User: The target is a DUF47 family protein from Bacteroidia.

Target sequence: METIDFPFSFDEMPIAAKFIYDNFTRDITAFHEFYPIFDQTFKNRFLEQIQKAKEMVCCSPEGIKIQTIRIGIYRKLESLNTFILEVQDYFPVTRMKDFELIVEVIEKNNISSVLSIIPGLLQQLEKNIPINNADVAHSIIDGIQTLYKVLKSDRSELNRLLNSRGLLKEEVFRCLNHLWATMQDVLEIGQSLYRKEDPMKCVEYELNYIKMKVKTFWVHSTPDSVAF

Starting binder: DDEDEDEEEFEFDREEIPEVIAELIKLLRQGRKSGGGNRPLIRPILEALAKLITVLYDPSATSDIKEVQEKVRQVFREFRRAEKDDD

This is the structural model for those sequences.
Amino acid sequence: METIDFPFSFDEMPIAAKFIYDNFTRDITAFHEFYPIFDQTFKNRFLEQIQKAKEMVCCSPEGIKIQTIRIGIYRKLESLNTFILEVQDYFPVTRMKDFELIVEVIEKNNISSVLSIIPGLLQQLEKNIPINNADVAHSIIDGIQTLYKVLKSDRSELNRLLNSRGLLKEEVFRCLNHLWATMQDVLEIGQSLYRKEDPMKCVEYELNYIKMKVKTFWVHSTPDSVAF
Amino acid sequence: DDEDEDEEEFEFDREEIPEVIAELIKLLRQGRKSGGGNRPLIRPILEALAKLITVLYDPSATSDIKEVQEKVRQVFREFRRAEKDDD
């Protein structure tokens, strides 16, 4: 049985690869001078791997549904962050336990972490409704409660789709593992090229940077304009 | 042409609510950048956002979409007037 060797959800692999490909394309002269194997043939093969993975993963009806749910999750997280930032202006946050930490967790936009921390936050908000601005305070609580319930449902549906669709075809896993091997080669050499010469560019070849770019992709996507 | 009224742009159906939410969030961020304790649009925006989110996501909600539309129109009218005074 093929093992999963890559550090992204399978539906996000083509997106991550495209960001890496764009960096490689920008820097291909430096890659080629370092190892001649990084040439136009390599670039074309990398793009073909990306497009094959995209066709297998993103273009199916199930893949489109997964993308729609992800975009919807990030829109709801944005709305949630909006209410959380206003809590500071309307609630006595100095009486609330660990409010700064709660804000930090929510700003990272990790849906599982957010969903775990919101129930405790809501209990504190409900115990600390201000005498002044009570109507705005209730609006903030109602917004957070409604978003919590629907985000919980969204996460459950996303997990169901990812588990039921991502497991099945060995051809898909082989395609994604092959793509990942190419991504790793580019990331490793990109870091070696720029570690001393241009540390800011070196960061652009680090896995955490690529993960951030994938999140940014979802944050800026809309259901009507999902394309890369 | 007959676009003299601000209210014509604010009629929306249920499928347009996510875009209205996005626009209200943009207005809220603009109001936060103004600084100070006097951010006159923040409260109406938060109330409109909560109502829109409830209408969109809470199947037990009984809010009339027309009431929510009117609240949103009021927010945009007040924002337009604030922009005009800032010119």

All structures and binding outcomes here are computed, not measured.

Is the binder's L49->S + Y57->E variant predicted to strengthen or weaken binding?

Expert: Predicted to weaken it greatly. Both positions lie in the binder's helix 3, where L49 grazes target F83 and Y57 rests against target K76, L147 and V150. The variant has no reliable placement on the target. Polar replacements probably suit this largely hydrophobic surface poorly, though their effects can't be separated.

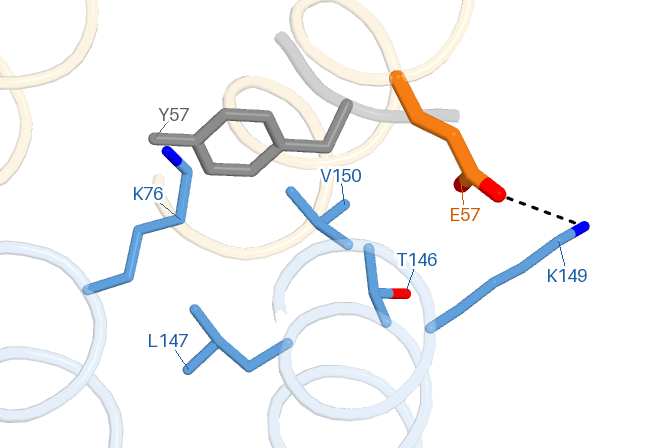
Y57->E is shown with target K76, L147 and V150, with the old side chain gray, the new one orange and target residues blue. The close-ups each come from a single predicted structure, whose polar contacts are dashed; a bond that most other predictions lack is treated as absent in the text.

User: With I21->S + E47->S, would you call the result a stronger or weaker binder?

Expert: Much weaker, as modelled. Binder I21, in helix 2, only brushes target S79, and E47, in helix 3, sits near the like charge of target D135. With both serines, no dependable binding arrangement emerges. Those modest contacts don't explain so large a loss.

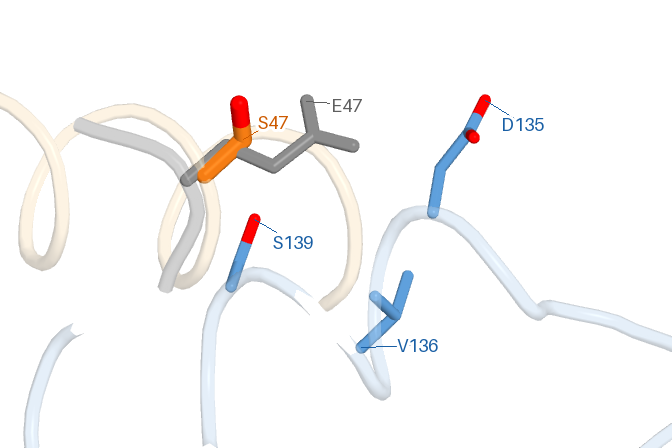
E47->S is shown with target D135, V136 and S139.

User: Which word fits the binding of E19->D + A50->M: stronger or weaker?

Expert: Weaker, and by a wide predicted margin. Binder E19, in helix 2, has only a glancing contact with target R75, while A50, in helix 3, nestles against target F83 and S139. The variant's position on the target is uncertain. Methionine may be too large for alanine's space, but the aspartate could also contribute.

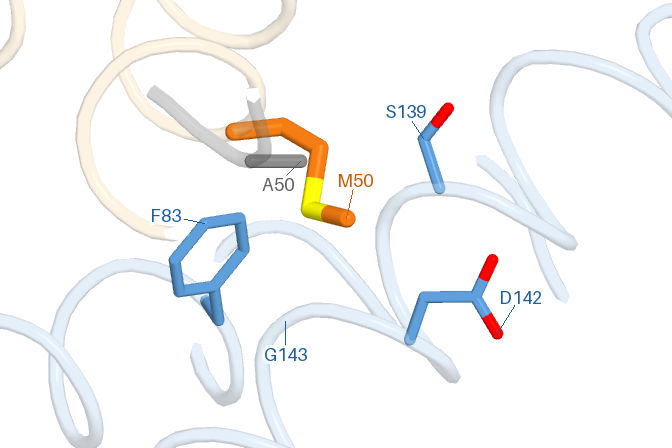
A50->M is shown with target F83, S139, D142 and G143.

User: Should A22->H be avoided?

Expert: Not necessarily; it's predicted to be neutral. Binder A22, in helix 2, has no consistent target contact, and histidine just reaches target E78. Binder I25 also gains contact with that glutamate, while binder L46 loses target Y90. The position seems peripheral enough to accept a larger residue. The starting binder remains the best design so far.

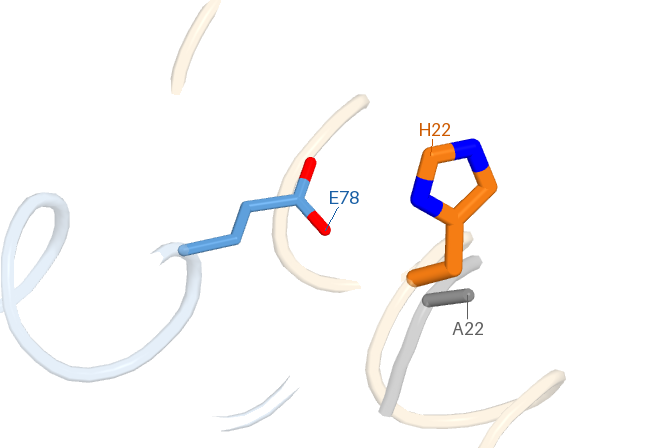
A22->H is shown with target E78.

User: Does R43->G enhance binding to the target?

Expert: Yes, it enhances predicted binding. Binder R43, in helix 3, hydrogen-bonds to target N133 and leans on target V136. Glycine gives up that bond and only skims target Y90 and V136, but binder L46 now reaches V136. Removing the long side chain may let the leucine settle against the target, a hydrophobic contact apparently worth more than the hydrogen bond. This becomes the best design so far, and G43 carries forward.

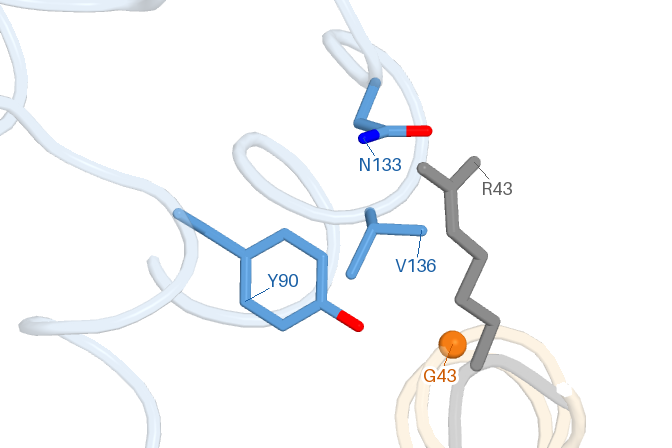
R43->G is shown with target Y90, N133 and V136.

User: Can you tell me whether E47->F damages the interface?

Expert: Yes, binding is expected to suffer. In the best design so far, binder E47 lies against target V136 as well as near D135. Phenylalanine removes the like charge but makes only a faint contact with target S139, and binder L46 loses target Y90 and V136. The rigid ring may fit poorly enough to unsettle the neighboring leucine.

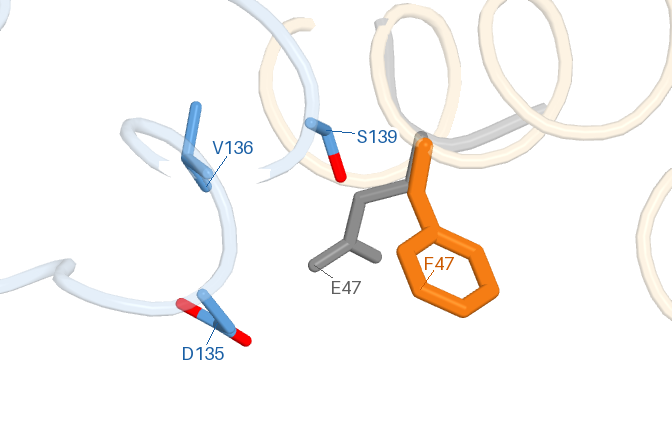
E47->F is shown with target D135, V136 and S139.

User: Does E47->M strengthen or weaken predicted binding?

Expert: Neither; it stays about the same. Methionine keeps the glutamate's contact with target V136 and also lies along target D135 and S139. A flexible, unbranched side chain seems to fit here, yet removing the charge brings no clear gain, so any repulsion from D135 probably costs little. The binder keeps E47.

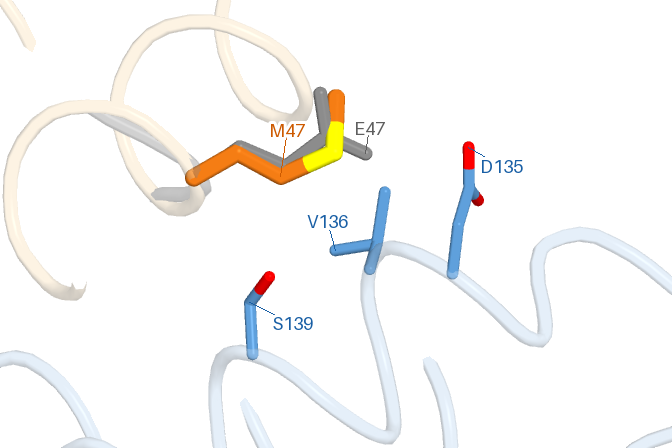
E47->M is shown with target D135, V136 and S139.

User: Would I53->E make a stronger or weaker binder?

Expert: Far weaker, by prediction. Binder I53, in helix 3, sits against target F83, T146 and L147, and with glutamate the binder has no well-defined placement. Burying a carboxylate on this mostly nonpolar patch would strip away its water with no positive partner to compensate, which probably explains the loss.

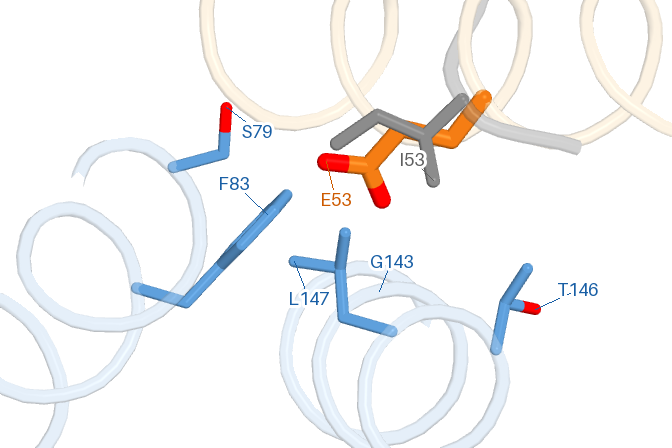
I53->E is shown with target F83, T146 and L147, with the variant overlaid on the earlier design's pose.

User: Pick the word for I25->T + R32->Q: stronger or weaker?

Expert: Weaker, with a large predicted drop. In the binder's helix 2, I25 contacts target S79 and T82, and R32 forms salt bridges with target E86 and D89. The variant docks differently: T25 hydrogen-bonds to target S139 and touches D142, while Q32 hydrogen-bonds to target T146 and K149. Losing the positive charge may release helix 2 from its acidic partners, though this pair doesn't isolate either mutation.

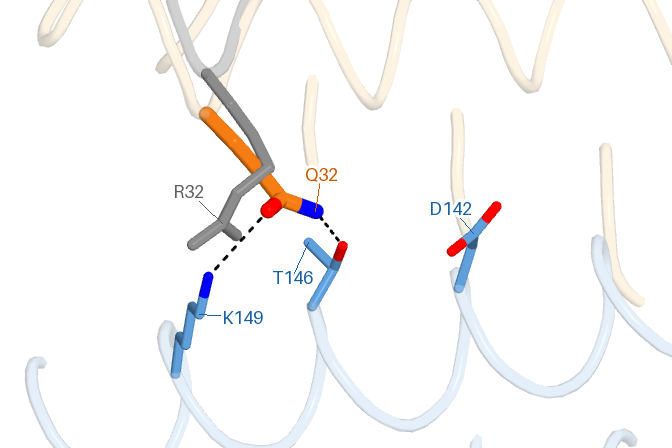
R32->Q is shown with target D142, T146 and K149, with the old binder overlaid on the new pose.

User: Should P18->A + G43->R be avoided?

Expert: Yes, predicted binding drops sharply. Binder P18, in helix 2, grazes target R75, whereas alanine makes no lasting contact. Restored R43 regains target N133 and V136, but binder L46 loses V136 and binder L49 loses target F83. That fits the idea that arginine hinders the leucine, although replacing the proline may add to the loss.

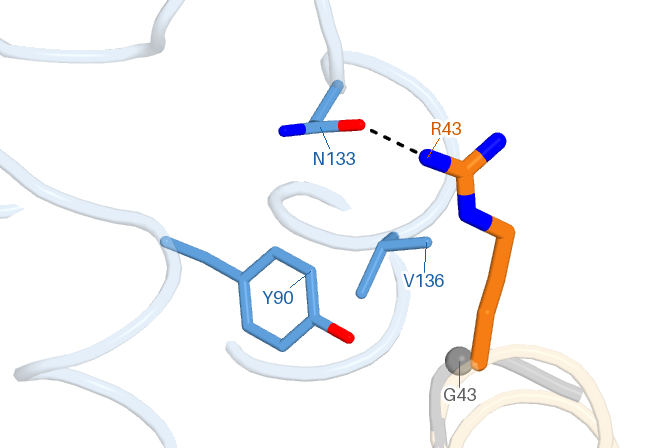
G43->R is shown with target Y90, N133 and V136.

User: Does E47->D enhance binding?

Expert: No, it reduces modelled binding. The shorter aspartate hydrogen-bonds to target S139 but no longer contacts V136. Binder L46 loses target Y90 and V136, and binder L28 loses target T82. As with phenylalanine, the decline accompanies lost contact with V136, suggesting that reach and shape matter more than charge at binder position 47.

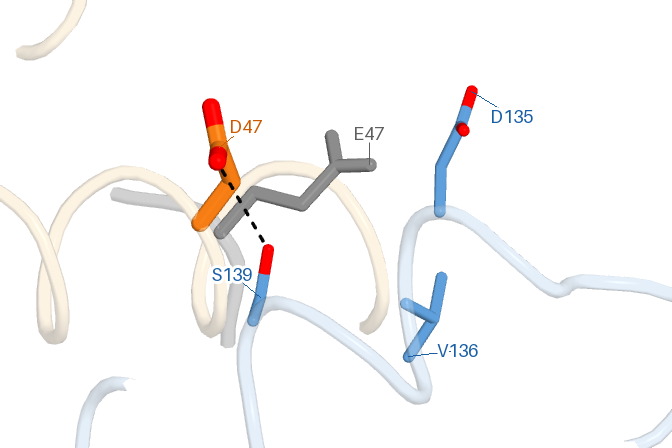
E47->D is shown with target D135, V136 and S139.

User: Would L28->M + L46->N damage the interface?

Expert: Yes, binding is predicted to suffer badly. Binder L28, in helix 2, meets target T82 and E86, while L46, in helix 3, is tucked among target F83, E86, Y90, V136 and I140. No trustworthy arrangement is found for the variant. A polar amide in that largely hydrophobic pocket is the likelier cause, but the methionine isn't tested alone.

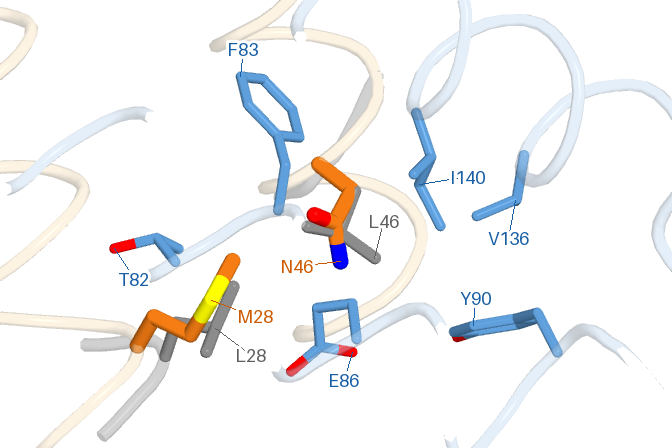
L28->M + L46->N is shown with target T82, F83, E86, Y90, V136 and I140.

User: Is G43->R + L46->F predicted to strengthen or weaken binding?

Expert: Predicted to weaken it severely. The binder trades glycine's light touch on target Y90 and V136 for arginine again, and puts a ring where leucine fills the pocket by target F83 and I140. Its placement becomes uncertain. Since the starting binder docks with R43, the phenylalanine may be too bulky, though the arginine probably costs something too.

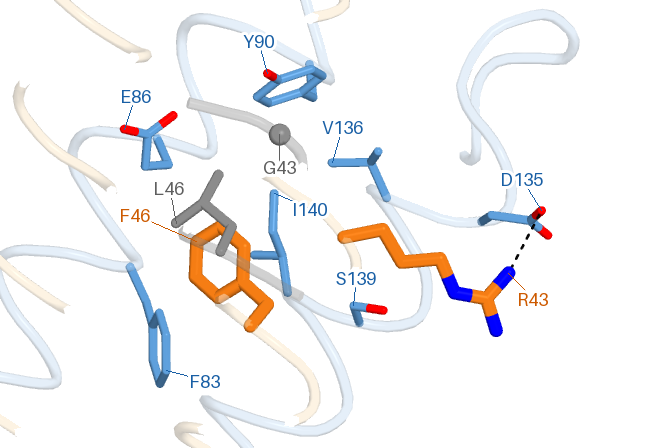
G43->R + L46->F is shown with target F83, Y90, V136 and I140.

User: Would you call L28->H + R29->K a stronger or weaker binder?

Expert: Stronger, as computed. In the binder's helix 2, H28 keeps leucine's contacts with target T82 and E86, reaches L85 and hydrogen-bonds to E86. K29 preserves arginine's salt bridge with target E78. Binder I25 gains target E78 and binder I42 gains target E86, while binder L46 loses target Y90. Histidine plausibly suits this mixed surface because it offers both a flat ring and a hydrogen-bond donor, but neither mutation can be credited alone. Both carry forward in the new best design so far.

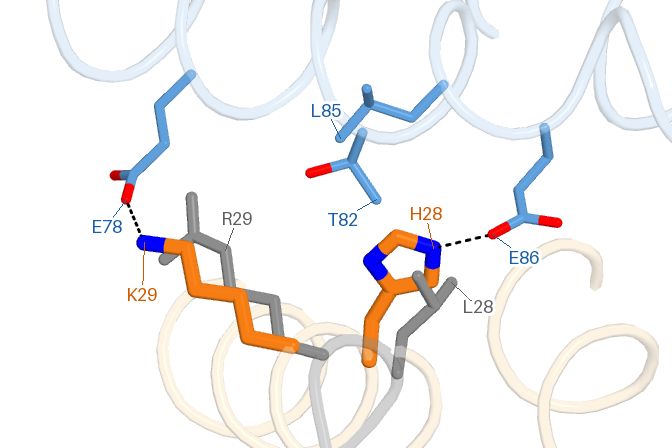
L28->H + R29->K is shown with target E78, T82, L85 and E86.

User: And for I25->T, is the word stronger or weaker?

Expert: Neither; predicted binding is about equal. Threonine keeps isoleucine's contact with target E78 but loses S79, and binder R39 loses its salt bridge with target D89. This tolerance points toward R32->Q as the main problem in the earlier paired candidate, although the surrounding sequence now differs. I25 stays.

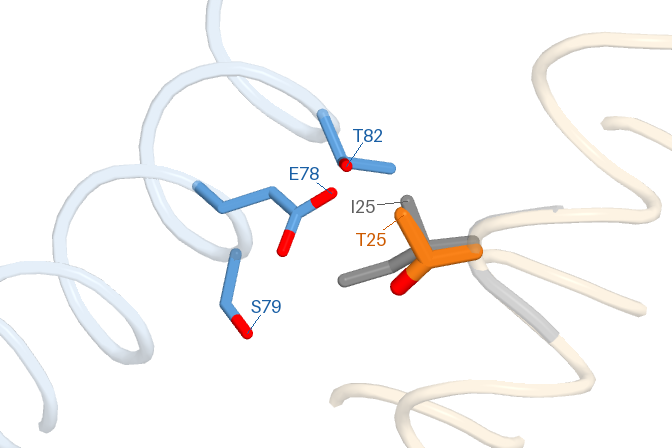
I25->T is shown with target E78, S79 and T82.

User: Which design is best overall?

Expert: The one carrying L28->H + R29->K + R43->G. Its predicted binding is far better than the starting binder's, and its interface is modelled with confidence.

Final binder: DDEDEDEEEFEFDREEIPEVIAELIKLHKQGRKSGGGNRPLIGPILEALAKLITVLYDPSATSDIKEVQEKVRQVFREFRRAEKDDD

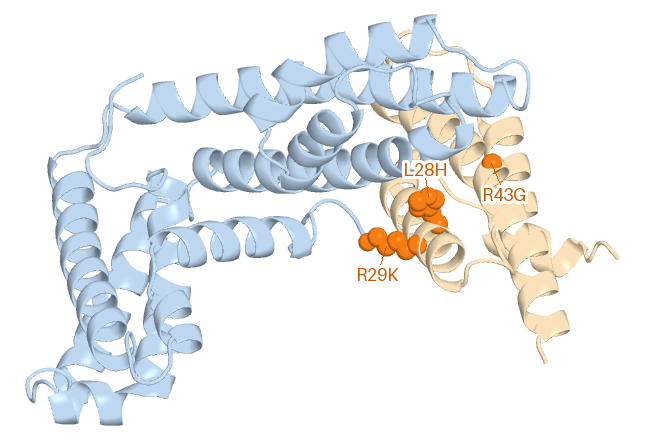
The final complex is shown with the target pale blue, the binder pale orange and side chains that differ from the start as orange spheres.

User: What does this target want from a binder?

Expert: The predictions favor well-fitted hydrophobic side chains along the binder's helix 3. L46 sits among target F83, V136 and I140, L49 and small A50 meet target F83, I53 covers target F83, T146 and L147, and Y57 reaches target K76, L147 and V150. They also favor glycine over arginine at binder position 43, and a long, flexible glutamate or methionine at 47.

Beside this patch, they favor positive charges and hydrogen-bond donors facing the target's acidic residues: binder K29 for target E78, and H28 and R32 for target E86. Binder R39 pairs with target D89, though that bridge seems dispensable, and binder positions 22 and 25 tolerate some change.

The clearest things to avoid are glutamate at binder position 53 and phenylalanine or aspartate at 47. Paired mutations suggest, less firmly, that the predictions also disfavor polar residues at 46, 49 and 57, extra bulk at 46 and 50, and losing the positive charge at 32.